Target, shikimate dehydrogenase from Lactobacillus (possibly one domain of it): MIASGIILSELRTNAHLTKEKIMTNKITGVDGPITGWLDGHTYLIGLMAYPIRHSMSPTMHNNAFAKLGLNYAYLCFEIGNDKLEGAVNAIRTLDMRGSNVSMPNKKEVIKYLDKLSPASKMCDAVNTIVNDNGVLTGYTTDGIGFVQALKDEGIEIRIKL

Starting design, a 63-residue minibinder: MRVRKTAPAVPTTPPDEDGNFILLYADIELEDNDGNIYDLLVLAMVNEDTGEATILEMYLVKR

The predicted pose of the binder on its target:
């Protein structure tokens, strides 16, 4: 039997949150330095969509990387269907970790990927690409569905004091 | 808490030999009954073949 165990760590609101708030303010200020370190080990994660310049996703994800000590960088790429094949192949060429995908590319991207998750096959859409040594697999990672799955498993989201 | 908005997860750790990789959900916005807003950060291990997920770490960051 494959264990479907969801190991829920209780949420933390202690001293780490105080430091994270300080780092978050620096990131959201746009006039401060990015709080994470970039070096030769940093992997790139993208967002391929058009238009996308007003997205707050890079700010949110790069802040999360800094808070969690994860050596990644997240950038938006203003890519429509006409440039999508080249952008997807660049994930392989540049050895990116992967990319998110949004409008207008979620369905069109499928034909440039190597594999699809069962969920992406069923909904005929991809919003997340994972790069496994050049093999690109498409997923649908729905945040609302994820929170609903936590509720369905009886997992409460609460502040640990 | 109720979900105000979300965005897709981002891949971080690539698949291991058993097909498990790690996703980060970092753009899940929650609201409590008092109107406080939080970002929920979740590191989840997902099996690429089955789609099964295991929560590795969860953090609630108050805005």
């Amino acid at each position: 039997m494959i264990a479907s165990g969801i190991i829920l760590s209780e949420l933390r609101t202690n001293a780490h949150l105080t430091k994270e708030k300080i780092m978050t303010n620096k990131i959201t200020g746009v006039d401060g330095p990015i709080t994470g370190w970039l070096d030769g080990h940093t992997y790139l994660i993208g967002l391929m969509a058009y238009p996308i310049r007003h997205s707050m996703s890079p700010t949110m994800h790069n802040n999360a990387f800094a808070k969690l000590g994860l050596n990644y960088a997240y950038l938006c790429f203003e890519i429509g269907n006409d440039k999508l094949e080249g952008a997807v192949n660049a994930i392989r060429t540049l050895d990116m970790r992967g990319s998110n995908v949004s409008m207008p590319n979620k369905k069109e991207v499928i034909k440039y990927l190597d594999k699809l998750s069962p969920a992406s096959k069923m909904c005929d859409a991809v919003n997340t690409i994972v790069n496994d040594n050049g093999v690109l697999t498409g997923y649908t990672t729905d945040g609302i569905g994820f929170v609903q799955a936590l509720k369905d498993e009886g997992i409460e989201i609460r502040i640990k004091l | 808490m109720r979900v105000r908005k979300t965005a897709p997860a981002v891949p971080t750790t690539p698949p291991d030999e058993d097909g498990n990789f790690i996703l980060l959900y970092a753009d899940i916005e929650l609201e409590d009954n008092d109107g406080n807003i939080y970002d929920l950060l979740v590191l989840a291990m997902v099996n690429e073949d089955t789609g099964e997920a295991t929560i590795l770490e969860m953090y609630l960051v108050k805005r």

The site spanned target helices and strands. A binder loop, residues 6–15, ran past target G143, N100, Y72 and R97, while the binder's strands covered largely hydrophobic surfaces around target F65, L68, F146 and V147. All structures and effects here were computed, not measured. Each variant was compared with its parent sequence, the best design up to that point.

The first variant combined T12L and E48V. Binder T12 had touched target Y72 and formed a backbone hydrogen bond with it, while binder E48 lay near target D132. In silico, affinity improved greatly, and both mutations were kept. L12 preserved both interactions, and V48 met target Y139 in a shifted pose. Relief of repulsion between two acids and added hydrophobic contact may both have helped.

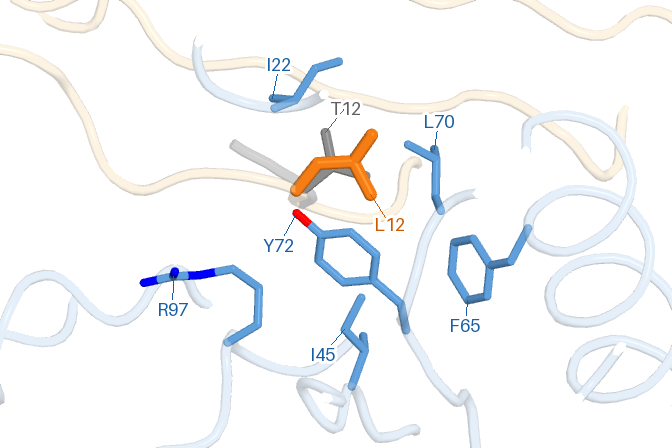
T12L near target F65, L70 and Y72, with the old side chain gray, the new one orange and target residues blue. Dashes in these pictures mark polar contacts in a single prediction; some don't hold up in repeat predictions, and the text doesn't count them.

F21M changed a strand 2 residue that rested against target V130 and Y139. The variant was predicted to be a better binder and became the parent sequence. Methionine kept the same partners, so its flexible chain perhaps fitted them more comfortably than a rigid ring.

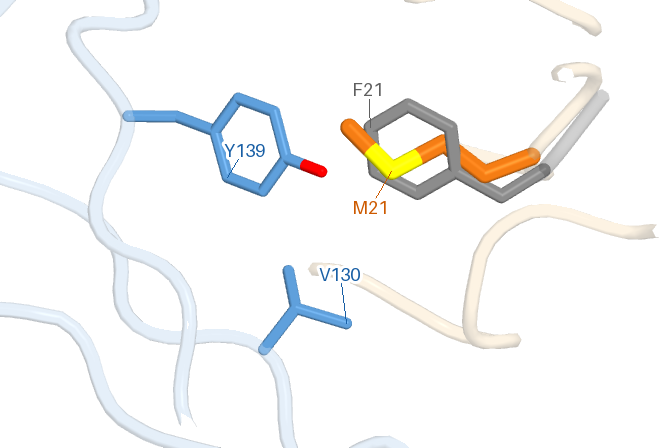
F21M beside target V130 and Y139.

L12Y replaced the loop leucine lying against target Y72. In short, predicted binding was far worse. Tyrosine retained the leucine's interactions and also reached target L70, but the binder moved, suggesting that the larger, more polar side chain fitted poorly.

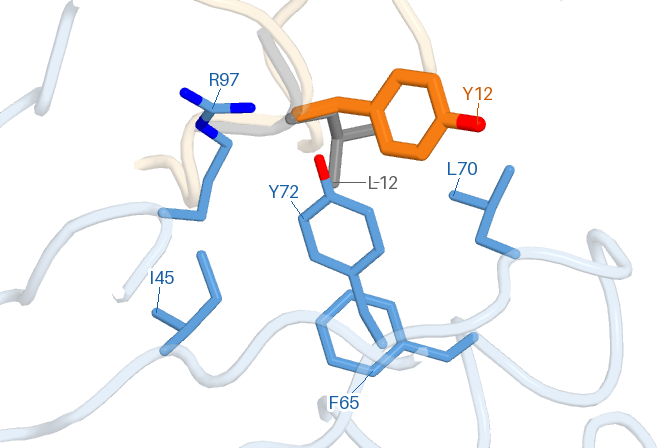
L12Y near target F65, L70 and Y72.

A9I came with E57Y. Binder A9 had sat against target T141, making backbone hydrogen bonds to it and target N100; binder E57, on strand 5, only grazed the target. Modelled engagement faded. Y57 gained contact with target L68, but I9 lost the bond to target T141, possibly because a branched side chain crowded the loop.

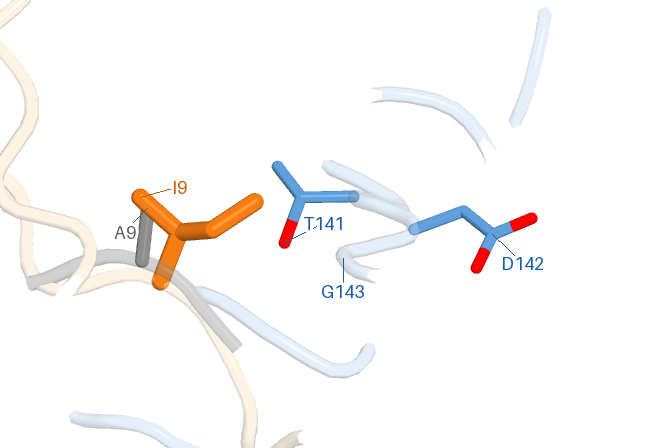
A9I beside target T141, D142 and G143.

P8E and M45N altered a loop proline touching target N100 and N127 and a strand 4 methionine with no lasting target contact. Computed affinity was lower than the parent sequence's. E8 kept only target N127, and N45 stayed out of contact. Losing proline's rigidity may have loosened the loop.

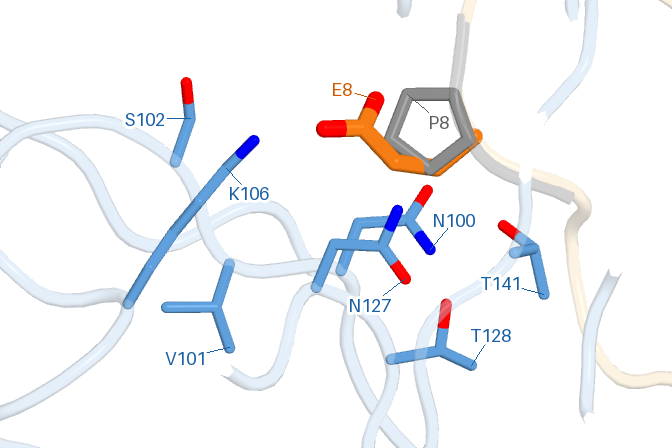
P8E near target N100, K106 and N127.

V3W and L56W replaced strand residues that contacted target V147 and I22, respectively. In silico, affinity declined. Neither tryptophan did more than brush the target, and binder T6 left target G143 and I144. One or both rings were probably too bulky for the original pose.

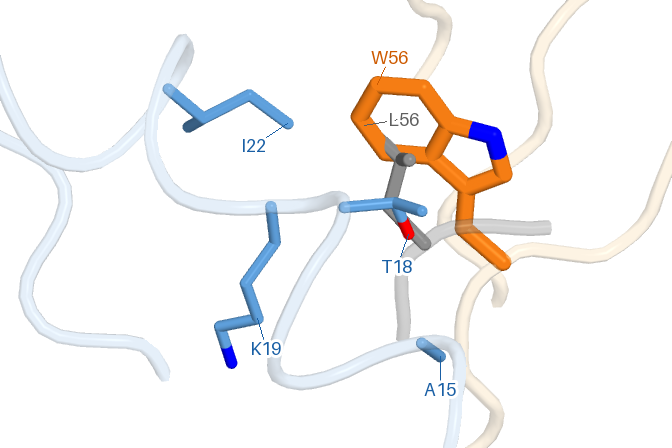
L56W near target A15, K19 and I22.

I28L was paired with E52A. Binder I28, on strand 3, had leaned on target V147, whereas binder E52 had no regular target partner. The variant was a worse binder in the prediction. L28 only skimmed target F146, and binder V3 also left target V147. Isoleucine's branching may have suited this patch better.

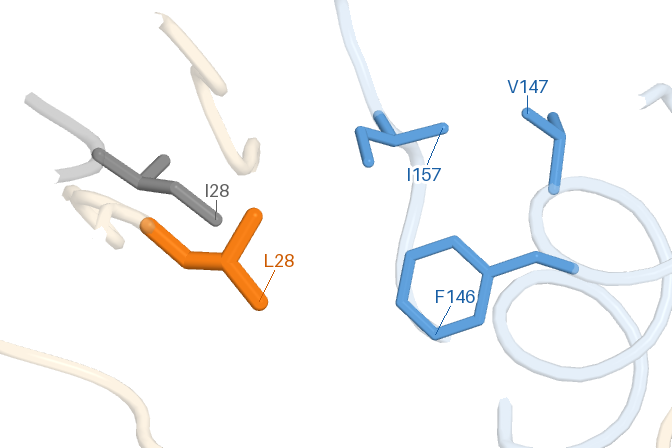
I28L near target F146, V147 and I157.

E57S and V61L lay on strand 5, where E57 had only glancing target contacts and V61 no consistent ones. The predicted result was worse binding. S57 made no lasting contact, and L61 reached target K67. The pose shifted and binder M1 lost its backbone hydrogen bond to target K151, but the local contacts offered no clear explanation.

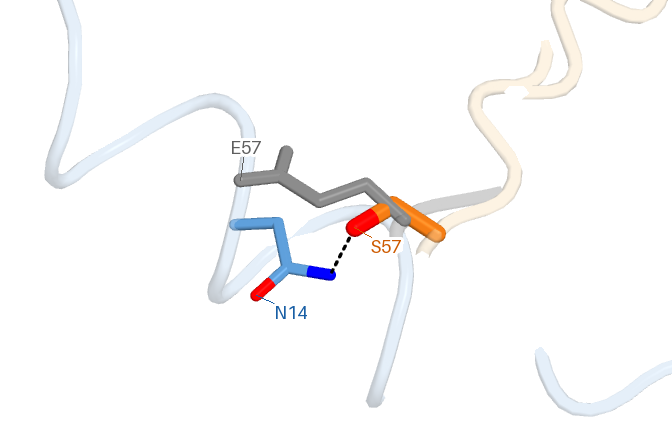
E57S near target N14, with the old binder laid onto the new pose.

T6S removed a methyl group from a loop residue touching target G143 and I144. Modelled engagement remained steady, and the parent sequence was retained. S6 kept target G143 while binder V3 picked up target I144, perhaps compensating.

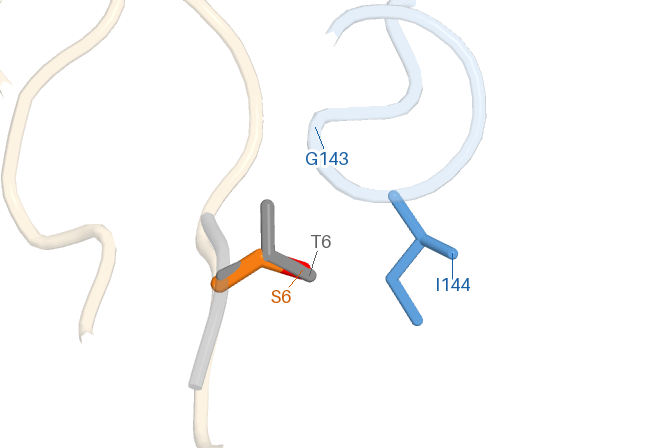
T6S beside target G143 and I144.

T6M changed the same threonine, alongside M45G at a position outside the interface. Computed affinity was similar, so neither was carried forward. M6 met target D142 and F146, and binder M1 traded its bond to target K151 for backbone pairing with target E156 and R158. Gains and losses may have cancelled.

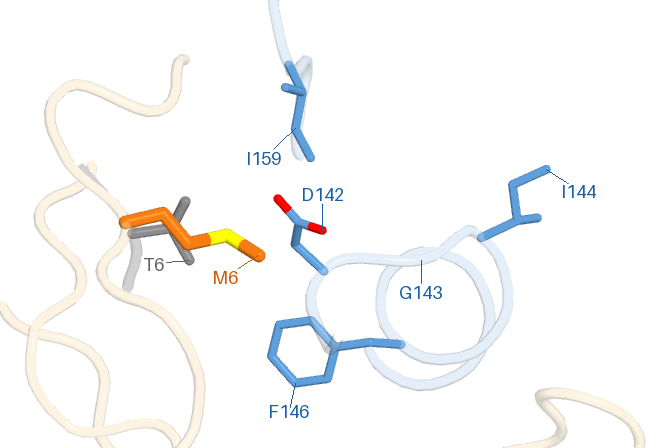
T6M near target D142, I144 and F146.

L12S and E52D shortened the leucine against target Y72 and a glutamate with no stable target contact. In silico, affinity declined sharply. S12 kept the backbone hydrogen bond but no longer packed against that ring, and D52 found no partner. The lost hydrophobic contact was the likelier cause.

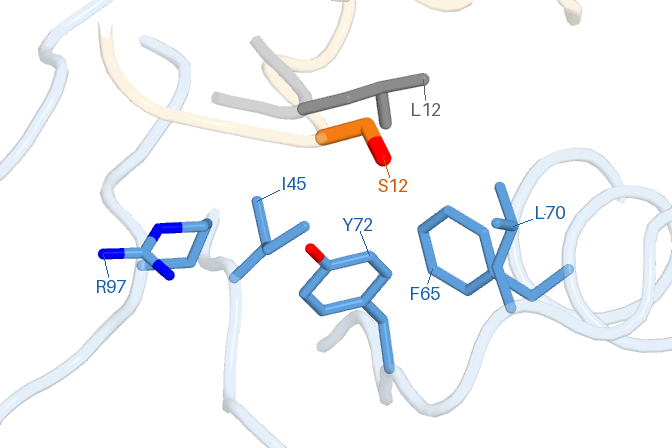
L12S near target F65, L70 and Y72.

Y25I replaced a strand 2 tyrosine lying across target G143 and F146. The variant was predicted to bind less well than the parent sequence. Isoleucine kept only target F146. Glycine leaves a helix's backbone exposed, and a long, flat ring probably covered that spot better.

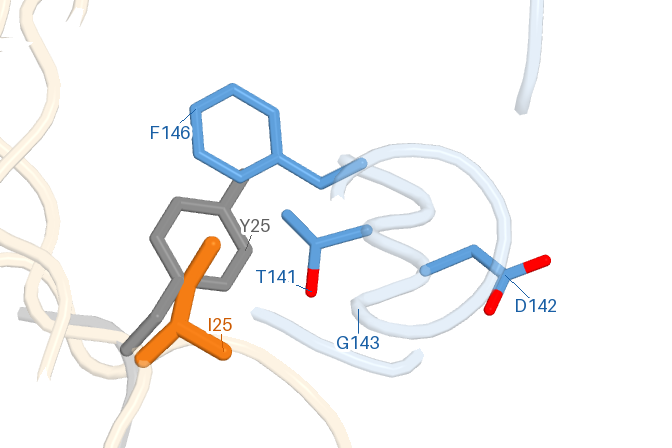
Y25I beside target G143 and F146.

L12T restored the starting residue beside target Y72, together with M58V, whose methionine had lightly touched target L150 and I155. In brief, expected binding was worse. T12 held both interactions with target Y72, and V58 grazed target I7. This was consistent with a preference for leucine's larger nonpolar surface, although M58V could have contributed.

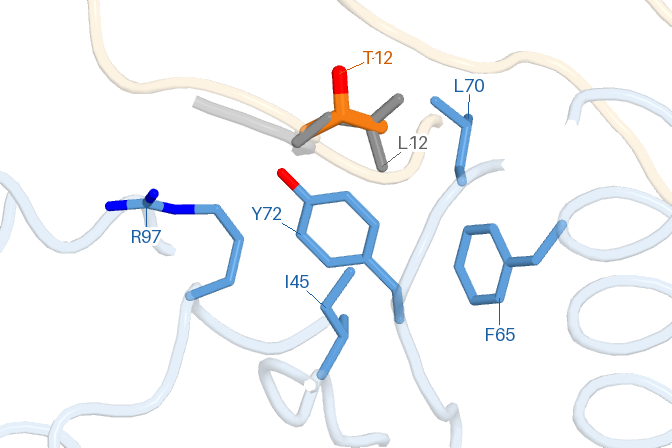
L12T near target F65, L70 and Y72.

L41V and L56Q changed two leucines, one on strand 4 against target A64, K67 and L68, the other on strand 5 against target I22. Modelled engagement intensified, and this variant became the parent sequence. V41 kept only target A64 and Q56 had no persistent contact, but binder L12, D39 and E57 gained target F65, M60 and L68, respectively. Trimming position 41 or releasing position 56 may have let the binder settle against that helix.

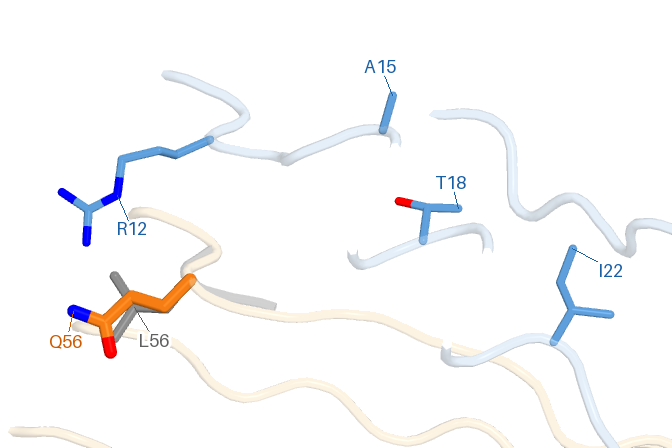
L56Q near target A15, T18 and I22.

P14A and L24G reduced a loop proline touching target R97 and D132 and a strand 2 leucine touching target F65. Computed affinity was far lower. Binder A14 kept only target D132, and G24 lost contact. Besides removing packing surface, these mutations probably made both segments more flexible.

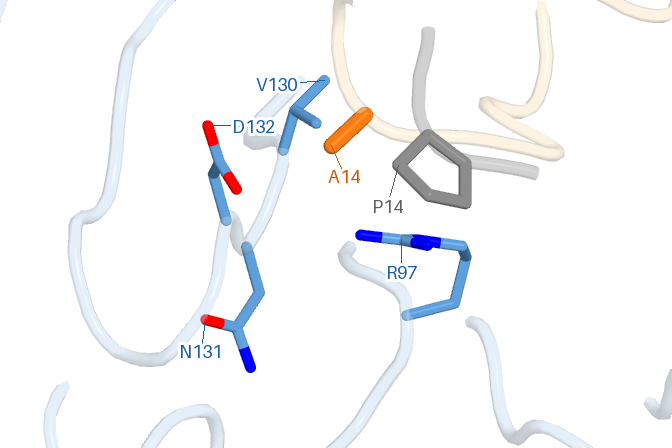
P14A near target R97, V130 and D132.

L12P and L24F altered two leucines that shared target F65, with L12 also packed against and hydrogen-bonded to target Y72. In silico, affinity fell steeply. No reliable pose emerged, so new contacts could not be assigned. Proline restricts the backbone and lacks an amide hydrogen, which might have disrupted the bond, and phenylalanine might have crowded the patch.

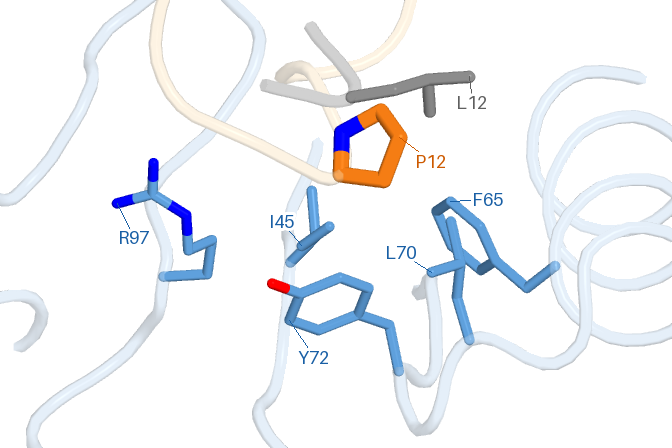
L12P near target F65, L70 and Y72.

G19D and Y59L changed a loop glycine with no sustained target contact and a strand 5 tyrosine resting on target K67 and L68. The variant was predicted to be a far worse binder. Its placement was too uncertain for contacts to explain why; the loop may have needed glycine's flexibility, or the target helix the tyrosine's broad ring.

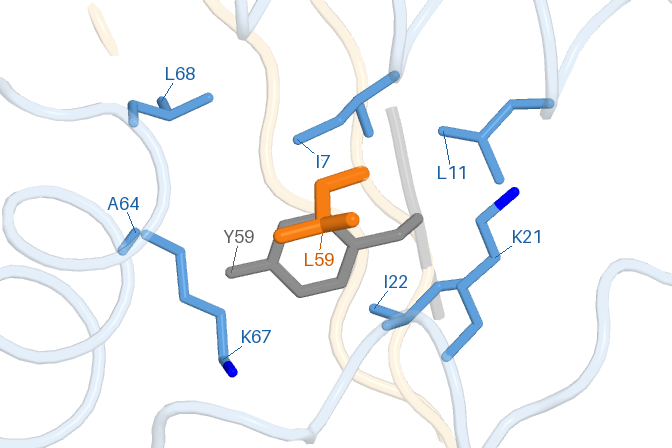
Y59L near target A64, K67 and L68.

The best design overall carried T12L, F21M, L41V, E48V and L56Q, and was predicted, with a confidently modelled interface, to bind far better than the start: MRVRKTAPAVPLTPPDEDGNMILLYADIELEDNDGNIYDLVVLAMVNVDTGEATIQEMYLVKR

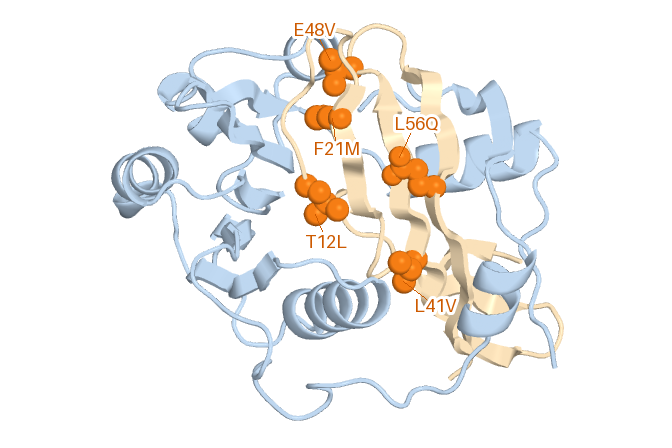
The final complex, with the target pale blue, the binder pale orange and side chains that differ from the start as orange spheres.

Against this target, the predictions favored a binder loop held by backbone hydrogen bonds from positions 9 and 12, with V10 between them in a hydrophobic cluster around target F65. Leucine was preferred at 12, where variants with tyrosine, serine, threonine or proline all ranked lower. Single mutations also supported methionine at 21, against target V130 and Y139, and tyrosine at 25, across target G143 and F146. Position 6 tolerated serine and methionine.

On the less certain evidence of paired mutations, the predictions favored prolines at binder positions 8 and 14, a small residue at 9, leucine at 24, isoleucine at 28, tyrosine at 59, and a compact valine at 41 together with glutamine at 56. They argued against an acid at 48 facing target D132, the pair of bulky tryptophans at 3 and 56, and stripping away the hydrophobic side chains that covered target F65 and Y72.